User: The target is the bacterial alkaline phosphatase synthesis transcriptional regulatory protein PhoP.

Target sequence: MAKIAIIDDDPDIVDASSLVLQSKGYDVITASNPTDGYKIVMEQNPDLIILDVMMIEPDDGFFLAQKFRKMNIDTPIIMYTSVSKSLGMEFGASEMVPVDDFVEKPISPETLVDKVEKLLAIHLKE

Starting antibody Fv, numbered sequentially along each chain: VH: QVQLQESGPGLVKPSQTLSLTCSFSGFSLSSSLMTFGWIRQPSGKGLEWLAHIKWDDEKRYNPSLKSRLTISKDTSKNQVSLKITSVTAADTAVYFCARRLFFGYESDSWGQGTLVTVSS VL: DIQMTQSTSSLSASVGDRVTITCRASQSSVAKLNWYQQKPGKAVKLLIYWLDLLQSGVPSRFSGSGSGTDYTLTISSLQQEDFATYFCQQTASQVKTFGQGTKLEIK

A model of the two together, with the target as the first chain:
């Protein structure tokens, strides 16, 4: 069963996203800050990461994603955030933040699941 | 070239309000995802973070000082300000403003600081 | 709040030396730790962020590391321009706190 990490400091987002993904049979692990997010990815090796940008600092998610890639972790990352995709790209996010999708909050539960399933299908086939 | 310049009163009497201003050149407050902060350093001592203000006007304060601090920005004047009420000798320090860009290599720029002395 | 302690207030070294400056956190889960350089009359400069990431324009002789509660800034071959005061800072919590600083002096 695929394991999904949700790293987001908004408990309502974490709870809603967890419920939807668990209803589809996924194992969900969560963290509410960048330090714990780093730890759960390193210790539990999730199959996909849903990552907020704005946590303690407004760009924590970008730097955490960058840190994972510098450590050769190629786990699919969905950036799920209130930060506009065009603003993220304006600051060079596409080249400095090698993530698999950038999704503005909010989206429907069905759309979130569809994005997760598509990325898992691509990346779990190695 | 980006520059930050603090200005303040130099000398303030106890119980008064200390007002500080950070002025900028080389960029505009109206155009960017930036966070501005105030940090102070008493003579021969370490740095103490005071407050920051984000581009969307979200503010955060050092809780040990929160009731005395007000941070604000004025985009038309290209300035960020800090007020500290009811000052005492413990507020004597060099005060720095700093800017951090959203996810950028040169995200941390500081002014040279301005000395404020609280004395009768 | 996470408190940061730099127990060494000053350190003497010579050009060419390998130097380590230490910082201790009151909690063990500090991933967001920065190192700054302060010289008299100059703006404070960020060197290292997120524990071990080098800021753009900072020489590669600077590196950061740490685990648990103990964190270090290392200068692999000290240069004349590296004599300064160094501060650690945690930004892992909502309140940002600094260490007391370590002054690196020429021997």
């Amino acid at each position: 069963m695929a394991k999904i990490a949700i790293i987001d400091d908004d408990p309502d987002i974490v709870d809603a996203s967890s419920l939807v993904l668990q209803s589809k049979g996924y194992d969900v692990i969560t963290a509410s800050n960048p330090t714990d997010g780093y730890k759960i990815v390193m210790e539990q090796n999730p199959d996909l990461i849903i990552l907020d940008v704005m946590m303690i600092e407004p760009d924590d998610g970008f730097f955490l994603a960058q840190k994972f890639r510098k450590m050769n972790i190629d786990t699919p990352i969905i950036m799920y955030t209130s930060v506009s995709k065009s603003l993220g790209m304006e600051f060079g996010a596409s080249e400095m933040v090698p993530v698999d999708d950038f999704v503005e909050k909010p989206i429907s539960p069905e759309t979130l699941v569809d994005k997760v399933e598509k990325l898992l299908a691509i990346h779990l086939k190695e | 070239q980006v520059q930050l310049q603090e200005s303040g009163p130099g000398l303030v009497k106890p119980s008064q309000t200390l007002s500080l201003t950070c002025s900028f050149s080389g960029f505009s407050l109206s155009s960017s995802l930036m966070t501005f902060g105030w940090i102070r350093q008493p003579s021969g001592k370490g740095l103490e973070w005071l407050a920051h203000i984000k581009w969307d006007d979200e503010k955060r304060y050092n809780p040990s000082l929160k009731s005395r601090l007000t941070i604000s920005k004025d985009t038309s004047k290209n300035q960020v300000s800090l007020k500290i009420t009811s000052v005492t000798a413990a507020d004597t320090a060099v005060y720095f403003c700093a800017r951090r860009l959203f996810f950028g290599y040169e995200s941390d720029s500081w002014g040279q600081g301005t000395l404020v002395t609280v004395s009768s | 709040d996470i408190q940061m302690t730099q127990s060494t207030s000053s350190l003497s070294a010579s050009v060419g030396d390998r130097v380590t400056i230490t910082c201790r956190a009151s909690q063990s889960s500090v991933a967001k730790l920065n190192w700054y350089q302060q010289k008299p009359g100059k703006a404070v400069k960020l060197l290292i962020y997120w524990l071990d990431l080098l800021q753009s324009g900072v020489p590669s002789r600077f590196s950061g590391s740490g685990s648990g509660t103990d964190y270090t800034l290392t200068i692999s071959s000290l240069q004349q321009e590296d004599f300064a005061t160094y501060f650690c800072q945690q930004t892992a919590s909502q309140v940002k706190t600094f260490g007391q600083g370590t002054k690196l002096e020429i021997k």

Model: All structures and binding effects here are a prediction model's presumably reasonable guesses, not measurements.

User: What does VH L33M + T35L + R100H do? VH Leu33 rests against PhoP's Leu87 and Phe91, VH Thr35 grazes its Pro58, and VH Arg100 forms salt bridges with its Glu57 and Asp59.

Model: Computed binding goes down, and no reliable pose emerges. Mostly neutral histidine probably cannot replace arginine's charge, though any of the three mutations could be responsible.

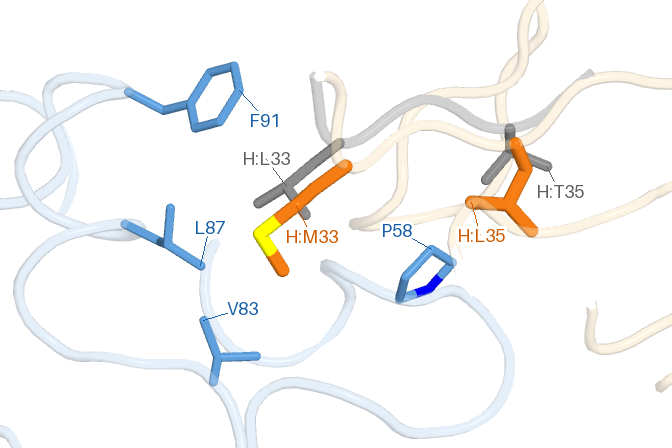
VH L33M + T35L overlaid on the earlier pose, with old side chains gray, new ones orange, and PhoP's Pro58, Leu87 and Phe91 blue. Here and below, any dashes link polar atoms that lie close in one sampled model; the description keeps to bonds found in a majority of the models.

User: VL Asp52 pairs with PhoP's Lys67. What about D52E?

Model: It sends computed binding down, leaving the pose uncertain. The charge is unchanged, so the extra length may fit poorly.

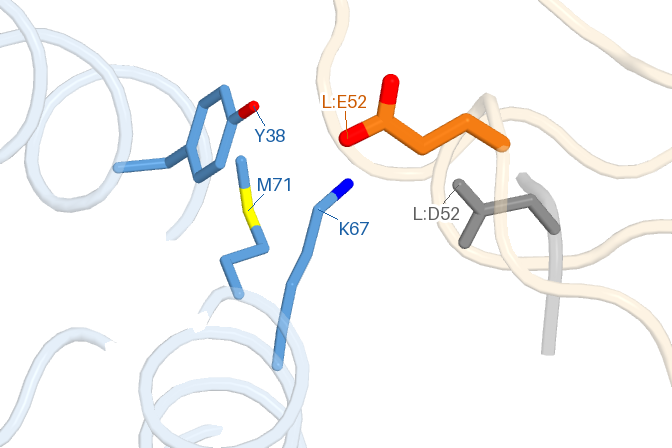
VL D52E with PhoP's Tyr38, Lys67 and Met71.

User: And VL W50I? The tryptophan lies against PhoP's Phe63 and Leu64 and has a backbone hydrogen bond with its Lys67.

Model: Computed binding goes down. The complex is not confidently placed, perhaps because isoleucine cannot cover this hydrophobic helix surface as a broad ring does.

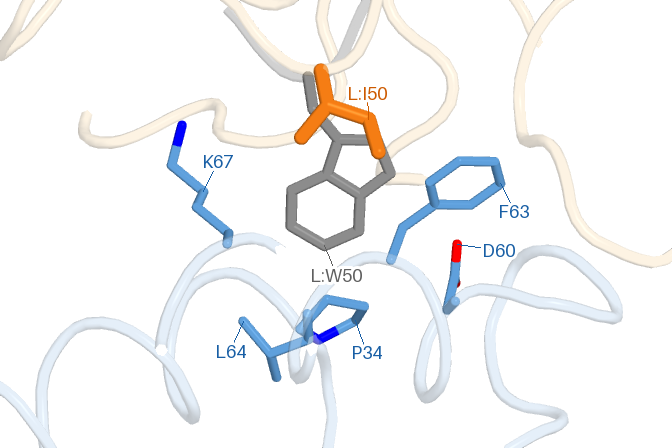
VL W50I overlaid on the earlier pose, near PhoP's Phe63, Leu64 and Lys67.

User: VL Ser29 just brushes PhoP's Thr35 and Lys39. How does S29N fare?

Model: Computed binding holds about level, so the start remains the running best. Asparagine brushes the same residues, while VH Tyr105 loses contact with PhoP's Met96. The two polar side chains seem interchangeable here.

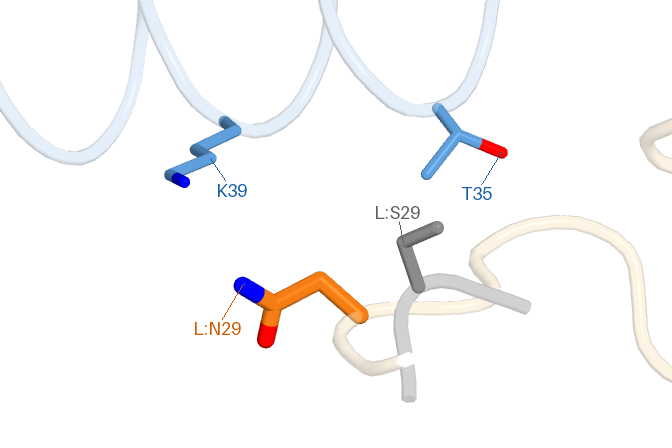
VL S29N beside PhoP's Thr35 and Lys39.

User: What about VH R100L + F102L + F103V? Besides the arginine's salt bridges, this involves VH Phe102, touching PhoP's Val53, Pro58, Asp59, Phe62 and Phe91. VH Phe103 meets the target's Phe62, Phe63, Met96 and Val97, with a backbone hydrogen bond to its Asp59.

Model: Computed binding goes down for this mutant, with no dependable pose. Removing a charge and two rings together probably strips too much from CDR-H3.

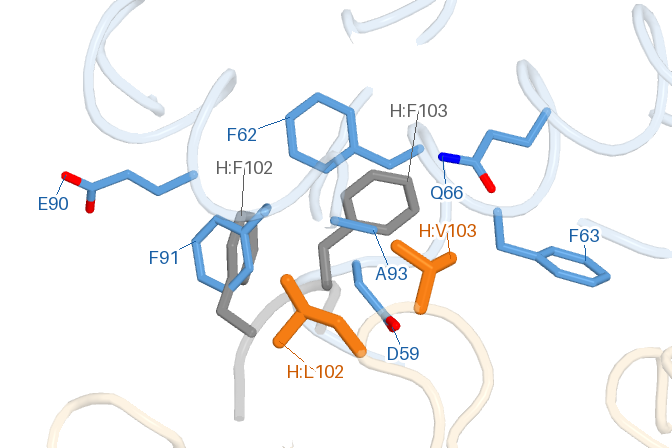
VH F102L + F103V with PhoP's Asp59, Phe62, Phe63 and Phe91.

User: And VH F103L with VL Y49F + W50P? All three original residues, including the framework tyrosine, touch PhoP's Phe63.

Model: Together they bring computed binding down, and the new contacts are uncertain. Proline removes the tryptophan ring and may distort CDR-L2, but its effect is not isolated.

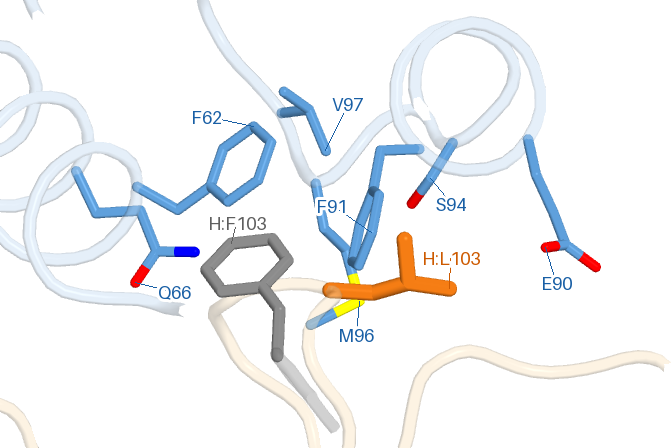
VH F103L with PhoP's Phe62, Phe91, Met96 and Val97.

User: What does VH F102S do alone, replacing the ring against PhoP's Pro58 and Phe62?

Model: Computed binding goes down, without a trustworthy pose. Serine is probably too small and polar for this largely hydrophobic site.

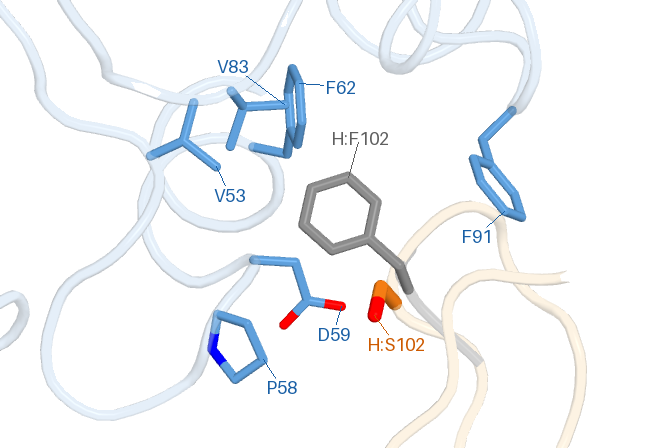
VH F102S overlaid on the earlier pose, among PhoP's Val53, Pro58, Phe62 and Phe91.

User: Back at VL Ser29, beside PhoP's Thr35 and Lys39, what about S29I?

Model: Computed binding goes up, making this mutant the running best. Isoleucine only grazes PhoP's Thr35, but VL Val30 now meets the target's Thr35 and Tyr38. VH Tyr105 shifts from PhoP's Met96 to Phe63, and VH Arg60 loses its hydrogen bond to the target's Ile56 backbone. The benefit may be indirect, through repositioning CDR-L1.

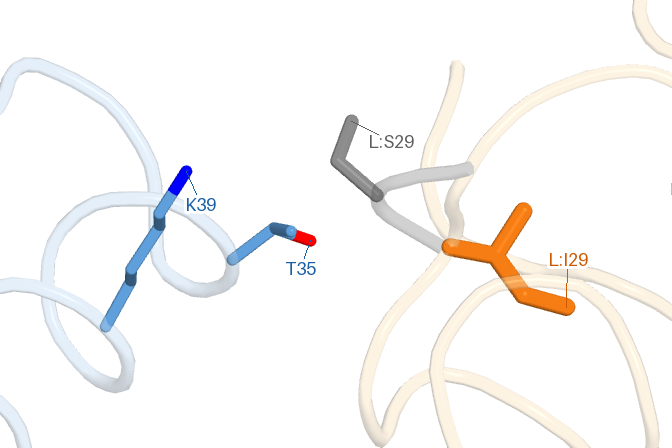
VL S29I beside PhoP's Thr35 and Lys39.

User: VL Leu53 leans on PhoP's Lys70. What happens with L53D?

Model: Computed binding goes up sharply, and the mutation joins S29I in the running best. Aspartate forms salt bridges with PhoP's Lys67 and Lys70, so charge pairing likely suits this basic helix much better than hydrophobic contact.

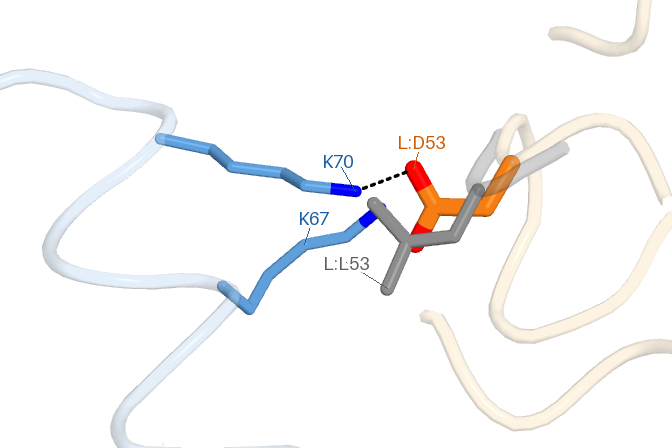
VL L53D with PhoP's Lys67 and Lys70.

User: How about VH R100H with VL V30L + S93G? The arginine pairs with PhoP's Glu57 and Asp59, the valine contacts its Thr35, Tyr38 and Lys39, and the serine skims its Ile56.

Model: Computed binding goes far down, and no pose is convincing. Every mutant replacing VH Arg100 so far fares worse, suggesting its charge matters, although each carries other mutations too.

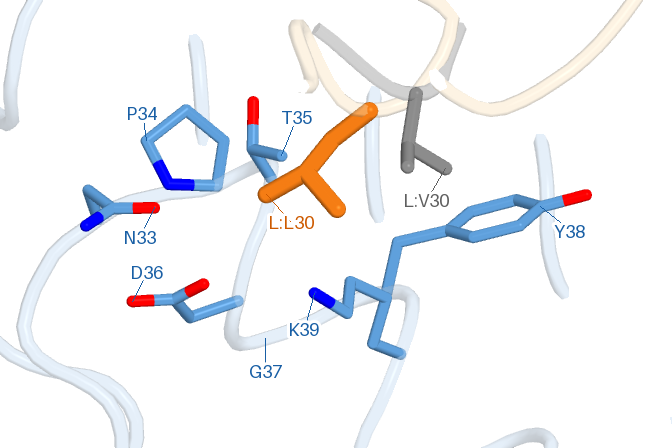
VL V30L overlaid on the earlier pose, near PhoP's Thr35, Tyr38 and Lys39.

User: And VH L33D, where leucine touches PhoP's Leu87 and Phe91?

Model: That takes computed binding down. Aspartate scarcely reaches PhoP's Leu87. VH Phe103 gains contact with the target's Asp59, but VH Arg100 lets go of its Glu57, and VH Phe102 of its Val53 and Phe62. A charge beside this hydrophobic patch probably unsettles the neighboring packing.

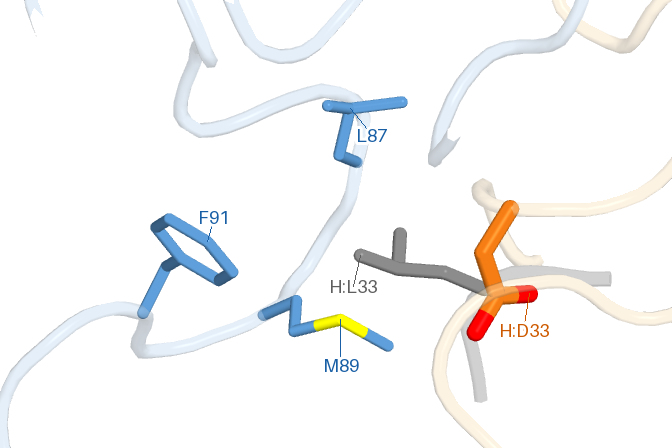
VH L33D with PhoP's Leu87, Met89 and Phe91.

User: What of VH K54Y + F103G with VL D53E? The lysine touches PhoP's Pro58, the phenylalanine its Phe62, Phe63, Phe91, Met96 and Val97, and the aspartate its Lys67 and Lys70.

Model: Computed binding is essentially unchanged, and the running best stays. Glycine keeps only the backbone hydrogen bond to PhoP's Asp59, while glutamate retains both salt bridges. Tyrosine touches the target's Pro58 and hydrogen bonds to its Glu57, which switches from VH Arg100 to VH Arg60. The latter also regains PhoP's Ile56 backbone. These gains may offset the missing ring.

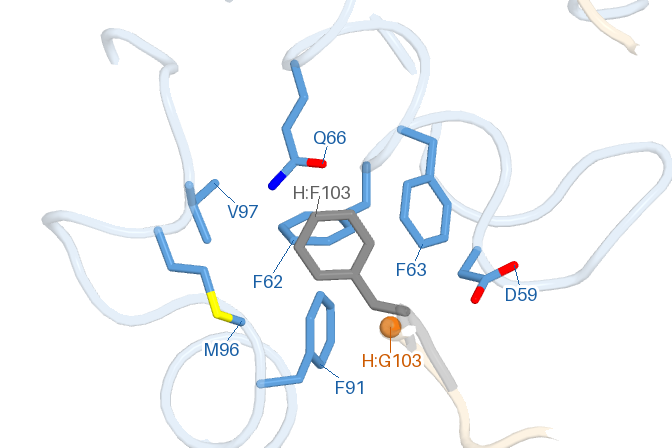
VH F103G with PhoP's Asp59, Phe62, Phe63 and Phe91.

User: VL Ala92 lightly touches PhoP's Thr35 and Ile56. What does A92Q do?

Model: Computed binding goes down. Glutamine rests against PhoP's Thr35 and hydrogen bonds to it, so the contacts do not explain the decline.

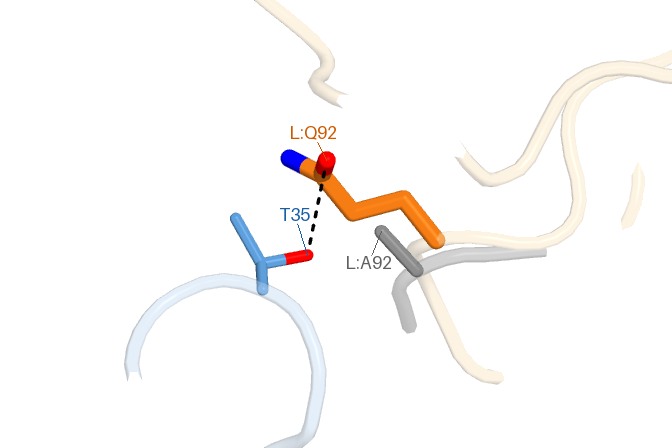
VL A92Q beside PhoP's Thr35.

User: And VH F102L + G104S with VL Q94K? The phenylalanine occupies the site around PhoP's Pro58 and Phe62, the glycine grazes its Asp59 and Phe63, and the glutamine contacts its Ile56.

Model: Computed binding goes up, and all three enter the running best. Leucine keeps only PhoP's Pro58 and Asp59, while serine and lysine touch what their predecessors did. VH Arg60 bonds to the target's Ile56 backbone and takes over its Glu57 from VH Arg100. VH Phe103 trades PhoP's Phe63 for Val53, and VH Leu33 loses the target's Phe91. This rearrangement may explain the gain, but no single mutation can be credited.

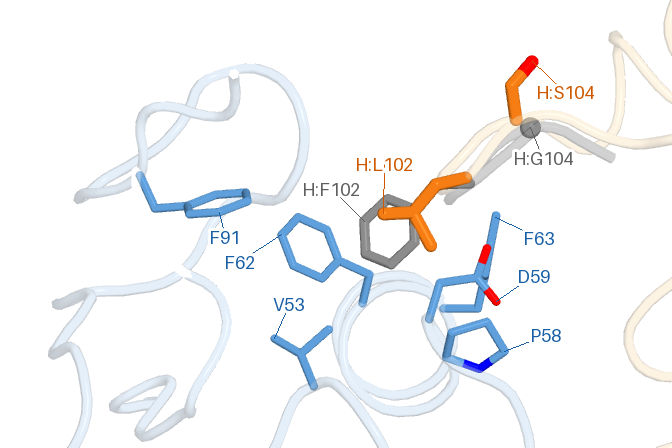
VH F102L + G104S with PhoP's Val53, Pro58, Asp59 and Phe63.

User: With VL Lys94 against PhoP's Ile56, what about K94G?

Model: Computed binding hardly moves, so lysine stays. Glycine makes only faint contact with PhoP's Ile56, suggesting that this side chain contributes little.

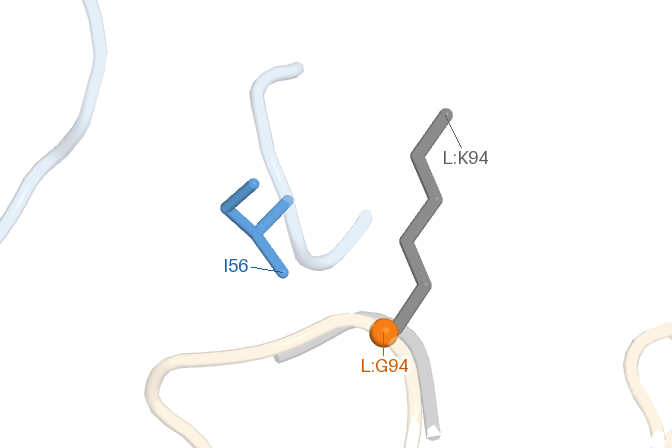
VL K94G beside PhoP's Ile56.

User: Which design ranks highest overall?

Model: The one carrying VH F102L + G104S and VL S29I + L53D + Q94K, whose computed binding is far above the start's.

Its sequence: VH: QVQLQESGPGLVKPSQTLSLTCSFSGFSLSSSLMTFGWIRQPSGKGLEWLAHIKWDDEKRYNPSLKSRLTISKDTSKNQVSLKITSVTAADTAVYFCARRLLFSYESDSWGQGTLVTVSS VL: DIQMTQSTSSLSASVGDRVTITCRASQSIVAKLNWYQQKPGKAVKLLIYWLDDLQSGVPSRFSGSGSGTDYTLTISSLQQEDFATYFCQQTASKVKTFGQGTKLEIK

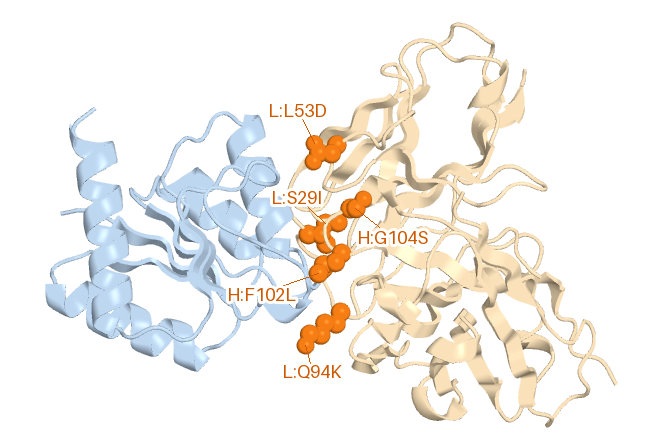
The final complex, with PhoP pale blue, the antibody pale orange, and side chains that differ from the start as orange spheres.

User: What does this target want from a binder?

Model: The predictions favor matched charges around a hydrophobic center. PhoP's Lys67 and Lys70 call for acids: aspartate at VL 52 and, most clearly, at VL 53, where glutamate may also serve. Its acidic Glu57, Asp59 and Asp60 are met by VH Arg60, VH Arg100, VL Lys96 and VL Lys32.

For packing, they favor tryptophan at VL 50, leucine at VH 33 and a hydrophobic residue such as leucine or phenylalanine at VH 102, with VL Ile29 and Val30 at the edge. VH Phe103 makes broad contact, though its ring appears dispensable alongside other mutations.

They argue against aspartate at VH 33, serine at VH 102, isoleucine at VL 50, a longer acid at VL 52 and glutamine at VL 92. Replacing VH Arg100 also looks risky, though that evidence comes only from combined mutations.